Designing a minibinder against a gamma-glutamyl-gamma-aminobutyrate hydrolase family protein from Bacillota

Target sequence: MKVIGTISRYYHGPLYKSAFVKEKTVQLFKDSDIMLISLPITKNDFLIDDILLTLDGLYISGDEEVNPFLFSENPIDNRPEFNIVQDKVELLYIERALKYNIPILATGRGLHLLNIYFGGNLFRSLEQELDKKVYHKGESEKTYHFVTLKNRSLLKDLFKIPRLVVPSNHKQGIKELGEKMRVTAWSYDGIVEAVEPLDENFNYLGLQFNLEDFDEAEGMKILKQFFNEEGKDD

Starting binder: RKSFLEKVLELAEEARREEGEEVEAEREGDTLAIDINFSDNSKLPVTIYNGDGIILISIIKMSSNSEKAEKFLEELLRMR

In silico complex, binder last:
Amino acid sequence: MKVIGTISRYYHGPLYKSAFVKEKTVQLFKDSDIMLISLPITKNDFLIDDILLTLDGLYISGDEEVNPFLFSENPIDNRPEFNIVQDKVELLYIERALKYNIPILATGRGLHLLNIYFGGNLFRSLEQELDKKVYHKGESEKTYHFVTLKNRSLLKDLFKIPRLVVPSNHKQGIKELGEKMRVTAWSYDGIVEAVEPLDENFNYLGLQFNLEDFDEAEGMKILKQFFNEEGKDD
Amino acid sequence: RKSFLEKVLELAEEARREEGEEVEAEREGDTLAIDINFSDNSKLPVTIYNGDGIILISIIKMSSNSEKAEKFLEELLRMR
Repeated sequence: MKVIGTISRYYHGPLYKSAFVKEKTVQLFKDSDIMLISLPITKNDFLIDDILLTLDGLYISGDEEVNPFLFSENPIDNRPEFNIVQDKVELLYIERALKYNIPILATGRGLHLLNIYFGGNLFRSLEQELDKKVYHKGESEKTYHFVTLKNRSLLKDLFKIPRLVVPSNHKQGIKELGEKMRVTAWSYDGIVEAVEPLDENFNYLGLQFNLEDFDEAEGMKILKQFFNEEGKDD
Repeated sequence: RKSFLEKVLELAEEARREEGEEVEAEREGDTLAIDINFSDNSKLPVTIYNGDGIILISIIKMSSNSEKAEKFLEELLRMR
């Protein structure tokens, strides 16, 4: 049985603060034969290291925007709702997991943080900064669009088709790619939709779409393909 | 035949028998809450949910640099 960690979501409400796991993230792991562990919101490196060394992998997902200060930019609109605590904690877990060669599946905001860790940056808003040819976010819910799959990529090997329809619910996207990352999928407007490492010392998969957002079994298939090096029953 | 939560509860009971260990365990349905104060003064509060094809372990905090807390966590996560 694989043990996969996800970082608790930090909520700063008007009356109290809390930490939780999103229901859709828990449901992604239903009937997977994977033990999901919700990891603490902490900046204590020793604690993070102790926990990570017990894991078989790390799953970081979400739709929440990343604070542009992390890539030396100002917010692009006047209603910023950034979770600075979440950003710093998740980035620290990424850093430590990469140090210990813990497999990382980073989706949505997780991809954005991974790209930033490797020295890249983001469009703060695809809608405001690009000529729109593809809708990456619906008005009140997710939308769908094609991505082109690169040969010799995890997604191409799994689905065996040249293009895949993926759910999409993001305002930001990769502008400049981080060091030693390779693009393995992209949208018709050229937005990066998947990355894999060029550096063999790293073990990650980065996706712009969250696995929780697939309507059928695609999310589970990707999850199992990435975390299953020797088989699930080892 | 023991369920996952029953195995976890036994692990908590084993820890309770050790000198200087304080363990509180409370089960309600598919949820087991465990609050441990180890003899080295470290803490490991954990909640385990096992139901509907889901195994979810939640750790809000854990003392760092504690061999006892790390060992208990390893036993919990490798329980199969």

Every structure and binding outcome here is computed, and none is measured.

What happens when the binder takes I57V, A69P and E70G together? The candidate ranks higher than the start and becomes the baseline. Val57, in binder strand 4, keeps its backbone hydrogen bonds to the target's Leu36 and Ser38. In helix 2, Pro69 gains contact with the target's Leu47 and Asp50, while Gly70 removes a negative charge beside Asp50. Less repulsion may help, but the pose shifts and no replacement can be credited alone.

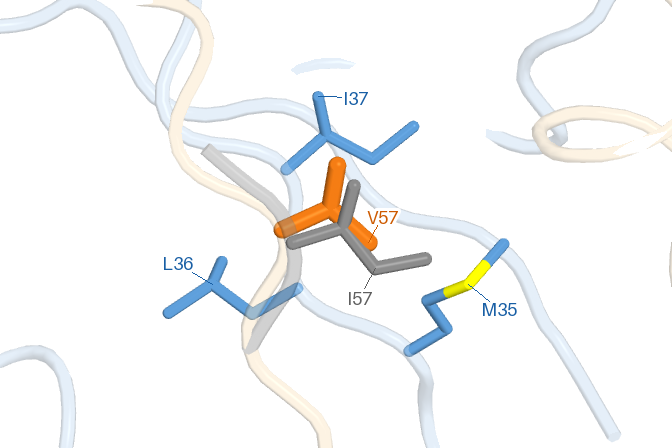
I57V near the target's Met35, Leu36 and Ile37, with the old side chain gray, the new one orange and target residues blue. Throughout, dashed lines are the polar contacts of just the one model drawn; the text follows the consensus of the predictions, so the two can differ.

How do D52N, S58N and S66E fare? They make a far poorer predicted binder. Loop residue 52 still only grazes the target, Asn58 in strand 4 meets the target's Ser38, and the backbone of loop residue Glu66 bonds to its Asn44. The pose moves and the binder's Asn65 loses its own bond to Asn44, but this exchange hardly explains such a drop.

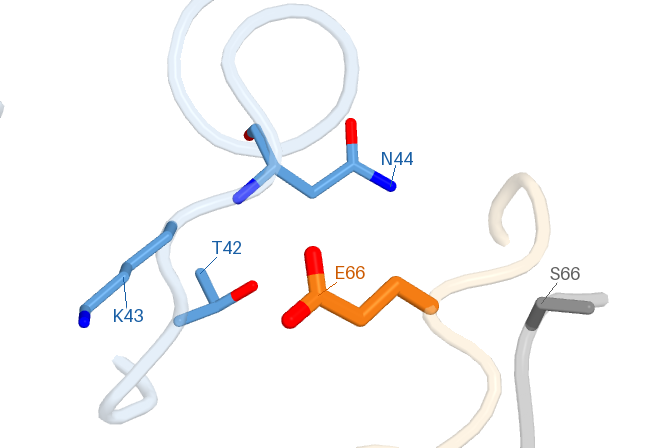
S66E near the target's Thr42, Lys43 and Asn44, with the old binder laid onto the new pose.

What about I55N alone, in strand 4? It ranks far lower. Like isoleucine, asparagine lies against the target's Met35 and bonds through its backbone to Leu36. Elsewhere, the binder's Leu77 leaves the target's Ile51, and its Glu74 approaches the like-charged Asp50. A polar amide may suit methionine less well, at least in this arrangement.

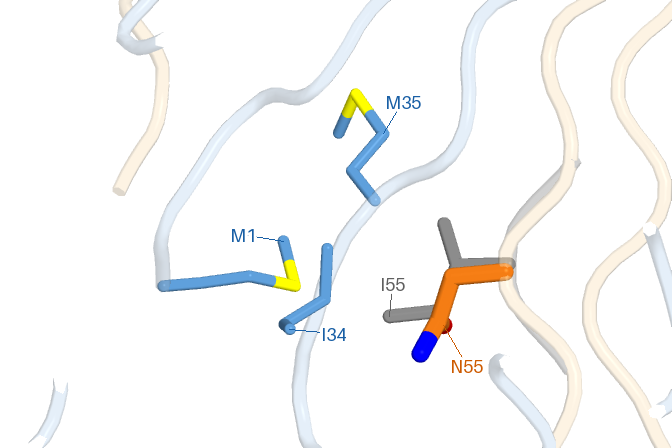
I55N near the target's Met1, Ile34 and Met35.

Does the smaller side chain of I59V matter? The candidate is predicted to bind more weakly. This strand 4 residue still touches the target's Ile37 and Pro40 and keeps its backbone bond to Ser38. With one carbon fewer, valine probably fills that hydrophobic space less completely.

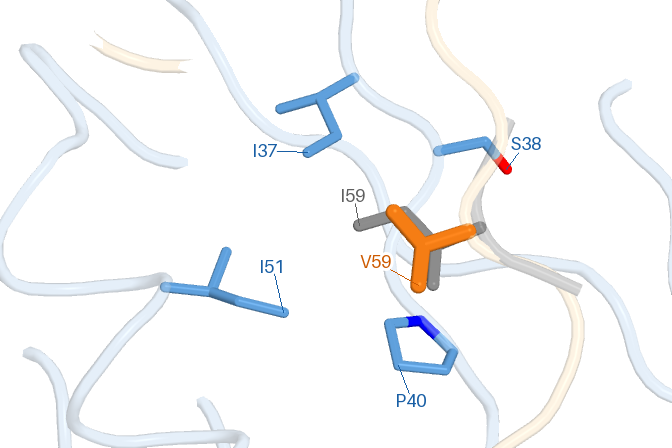
I59V near the target's Ile37, Ser38, Pro40 and Ile51.

Suppose I55N comes with L73A and L77I in helix 2? The result is far inferior by the score, and no reliable binding arrangement emerges. In the baseline, Leu73 brushes the target's Leu47, while Leu77 rests on its Ile37, Ile51 and Thr54. Since I55N already fares badly alone, the helix replacements cannot be judged here.

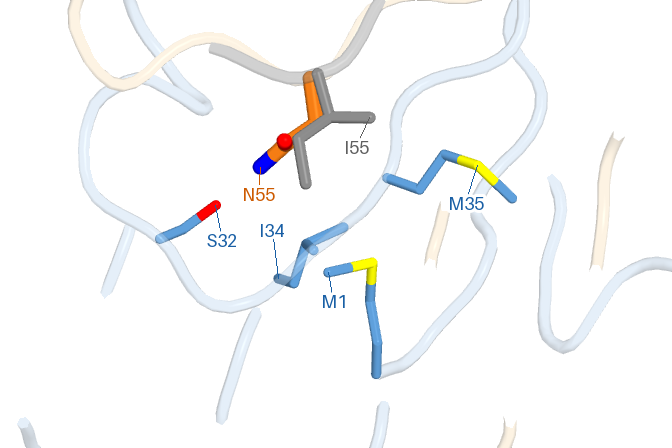
I55N near the target's Met1, Ser32, Ile34 and Met35.

And if I55N is paired with N41G? This candidate also ranks far lower. Binder position 41, in strand 3, has no lasting target contact before or after, and Asn55 retains the contacts of isoleucine. Glycine might loosen the strand, but the result resembles I55N alone.

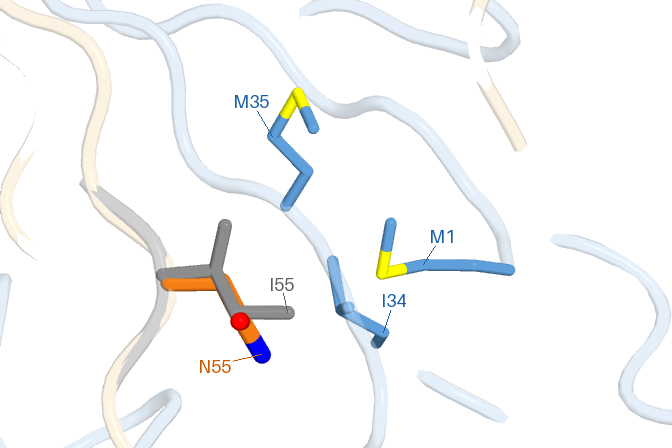
I55N near the target's Met1, Ile34 and Met35.

What if its partner is P45Q? The pair gives a better predicted binder, and both replacements enter the baseline. Position 45, also in strand 3, makes no stable target contact, and Asn55 stays against the target's Met35. Yet the pose shifts: the binder's Ile59 and Met62 reach the target's Ile51, and its Ser64 takes over from Asn65 in bonding to Asn44.

Comparison with I55N alone points to P45Q as the difference. Proline lacks a backbone NH and fits strands poorly, so removing it may let the sheet settle differently.

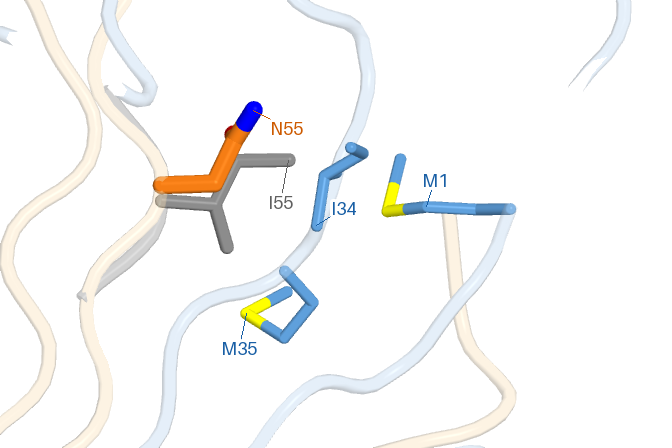
I55N near the target's Met1, Ile34 and Met35.

What does M62D do in strand 4? It ranks lower. Methionine lies against the target's Leu47 and Ile51; aspartate keeps Leu47 and hydrogen bonds to Thr42, but gives up Ile51. The binder's Ser64 also loses its contacts. The new bond apparently cannot pay for putting a short, charged group on a hydrophobic patch.

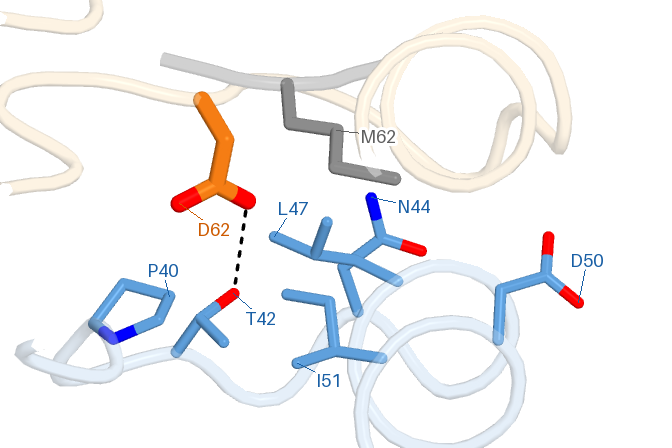
M62D near the target's Pro40, Thr42, Asn44, Leu47, Asp50 and Ile51.

Where do L56I, S66L and L77I lead? Predicted binding is much weaker. Ile56 in strand 4 stays on the target's Leu36, and Leu66 brings a nonpolar loop side chain against its charged Asp50. Ile77 adds the target's Met35 to Val3 and Ile37, while the binder's Val57 loses Ile37. The mismatch at Asp50 is a plausible cost, though this candidate cannot isolate it.

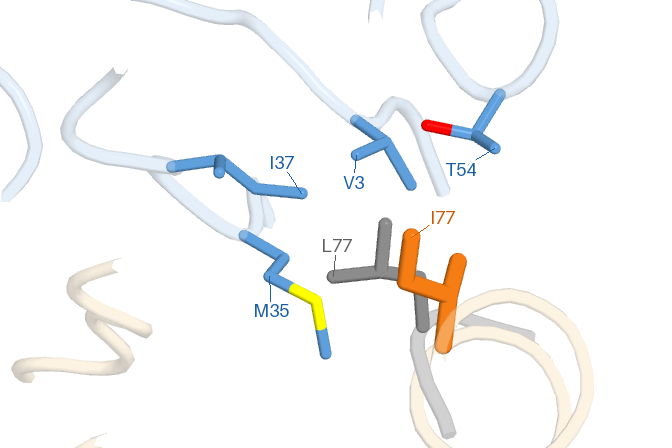
L77I near the target's Val3, Met35, Ile37 and Thr54.

How does the binder respond to N55S, L73E and R80M? It ranks far lower. Ser55 preserves the contacts of asparagine. Glu73 trades the target's Ile37 for a salt bridge with Lys17, and the terminal Met80 gives up the target's Met1 and a salt bridge with Asp33, touching Ile84 instead. The binder has moved, and its Phe4 and Met62 lose their hydrophobic partners, which the new contacts seemingly cannot replace.

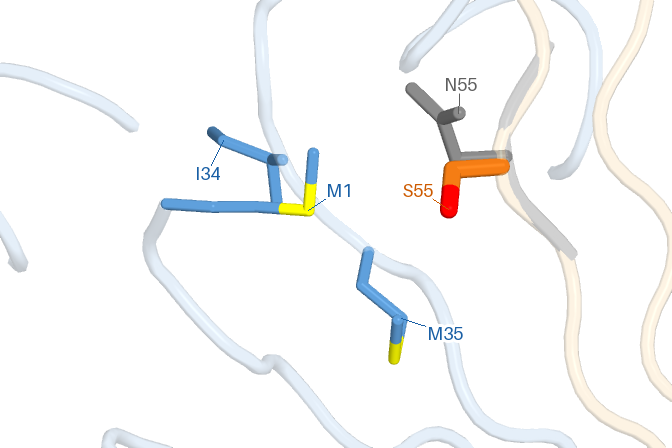
N55S near the target's Met1, Ile34 and Met35.

What follows from F4Y, M62L and L77G? This is a much poorer predicted binder. Tyr4, in helix 1, moves from the target's Met35 to Val3 and Ile37. Leu62 keeps the target's Leu47 but loses Ile51, and Gly77 has no side chain to cover Val3 and Ile37. Lost packing and a glycine-weakened helix are likely, but unseparated, causes.

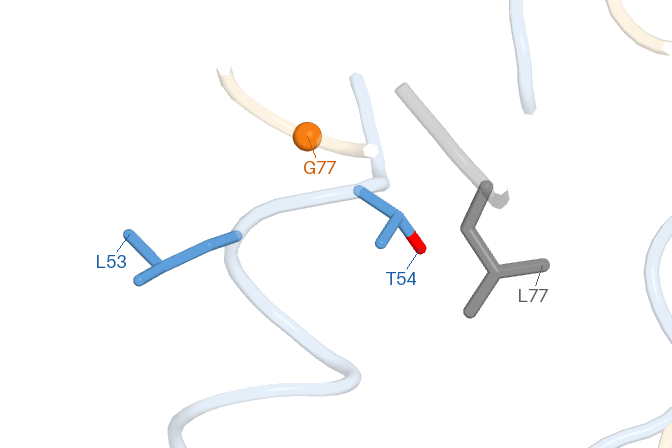
L77G near the target's Leu53 and Thr54, with the old binder laid onto the new pose.

Does S58Q change anything? It ranks about level, and the baseline stays. The longer glutamine reaches from strand 4 to the target's Ser38, which serine only skims. The binder's Arg78 also gains contacts, including a salt bridge with the target's Asp56, so added contacts need not improve a prediction.

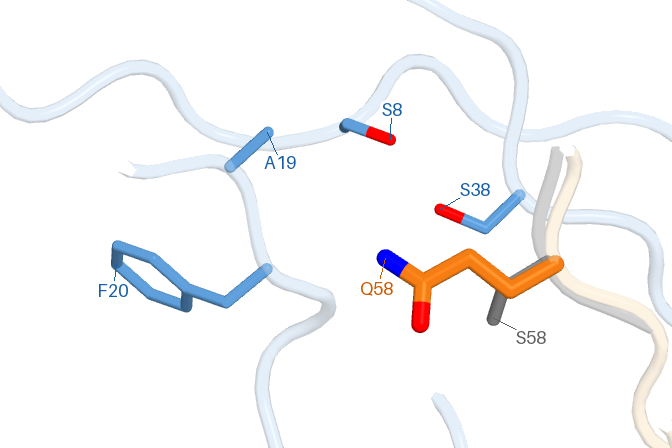
S58Q near the target's Ser8, Ala19, Phe20 and Ser38.

What of R1H, M62D and S64I together? By the score, they are far inferior. Binder position 1 remains clear of the target. As the pose shifts, Asp62 loses the target's Leu47 and Ile51, while loop residue Ile64, lacking serine's hydroxyl, loses the bond to Asn44 and the contacts with Phe46 and Leu47. This fits the cost of M62D alone, perhaps compounded at position 64.

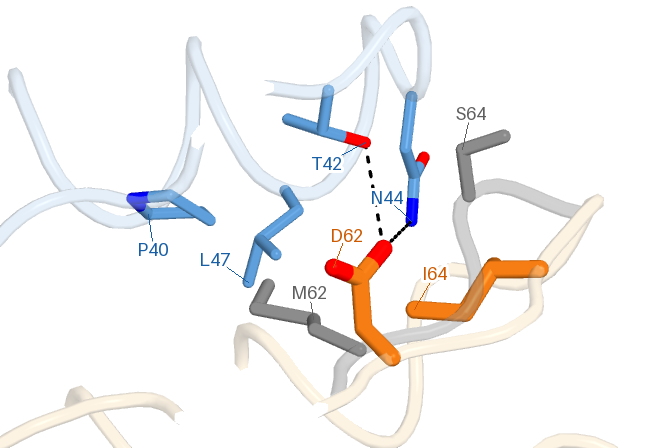
S64I and M62D near the target's Pro40, Thr42, Asn44 and Leu47, with the old binder laid onto the new pose.

How does I54M compare, in strand 4? It ranks lower. Both side chains rest on the target's Val26 and Lys30, and the binder's Arg78 again gains its salt bridge, so the contacts do not explain the drop. Branched isoleucine may hold the strand better than flexible methionine.

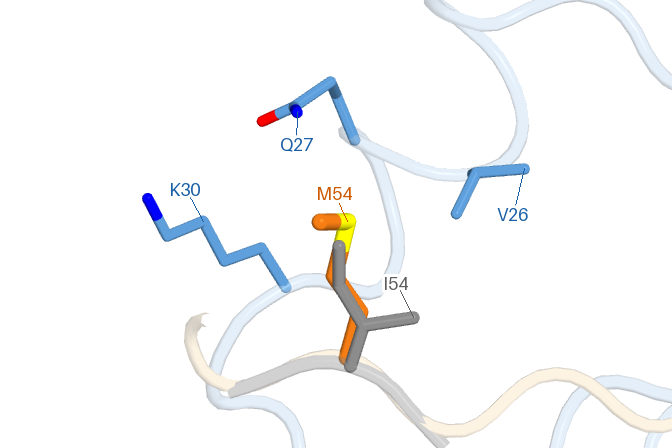
I54M near the target's Val26, Gln27 and Lys30.

What does L77I do by itself? It is predicted to bind more tightly, and is kept. Ile77 covers the target's Val3 and Ile37, as leucine does; the binder's Arg80 gains Val3 and its Val57 loses Ile37. The different branching may fit this patch better. The earlier drop with L56I and S66L therefore seems to arise from one or both of those companions.

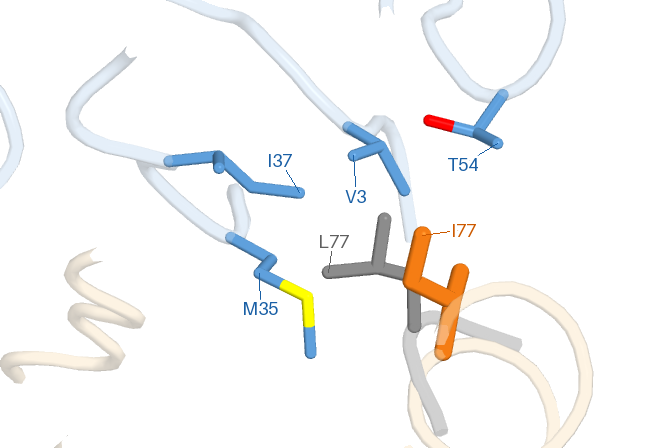
L77I near the target's Val3, Met35, Ile37 and Thr54.

The best design overall carries P45Q, I55N, I57V, A69P, E70G and L77I. It ranks far above the start, with a confidently predicted interface.

Final binder: RKSFLEKVLELAEEARREEGEEVEAEREGDTLAIDINFSDNSKLQVTIYNGDGINLVSIIKMSSNSEKPGKFLEELIRMR

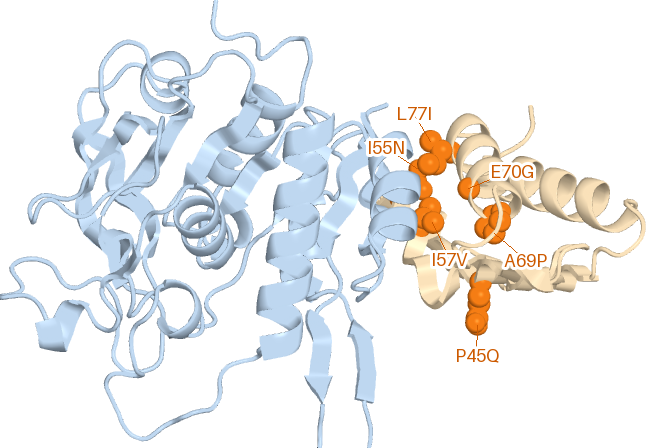
The whole final complex, with the target pale blue, the binder pale orange and side chains that differ from the start as orange spheres.

So what does this target want? The predictions favor a binder strand whose residues 55, 57 and 59 pair through their backbones with the target's Leu36 and Ser38. Around it, they favor hydrophobic binder side chains: Ile54 on the target's Val26 and Lys30, Ile59 on Ile37, Pro40 and Ile51, Met62 on Leu47 and Ile51, and Ile77 on Val3 and Ile37. The best design also keeps Phe4 on the target's Met35, a small polar Ser64 bonded to Asn44, and Arg80 against Met1.

The predictions disfavor valine at binder position 59, aspartate at 62, methionine at 54, and asparagine at 55 while Pro45 remains. Less certainly, since these changes come in groups, they argue against glycine at 77, glutamate at 73, and acidic or bulky nonpolar side chains beside the target's Asp50.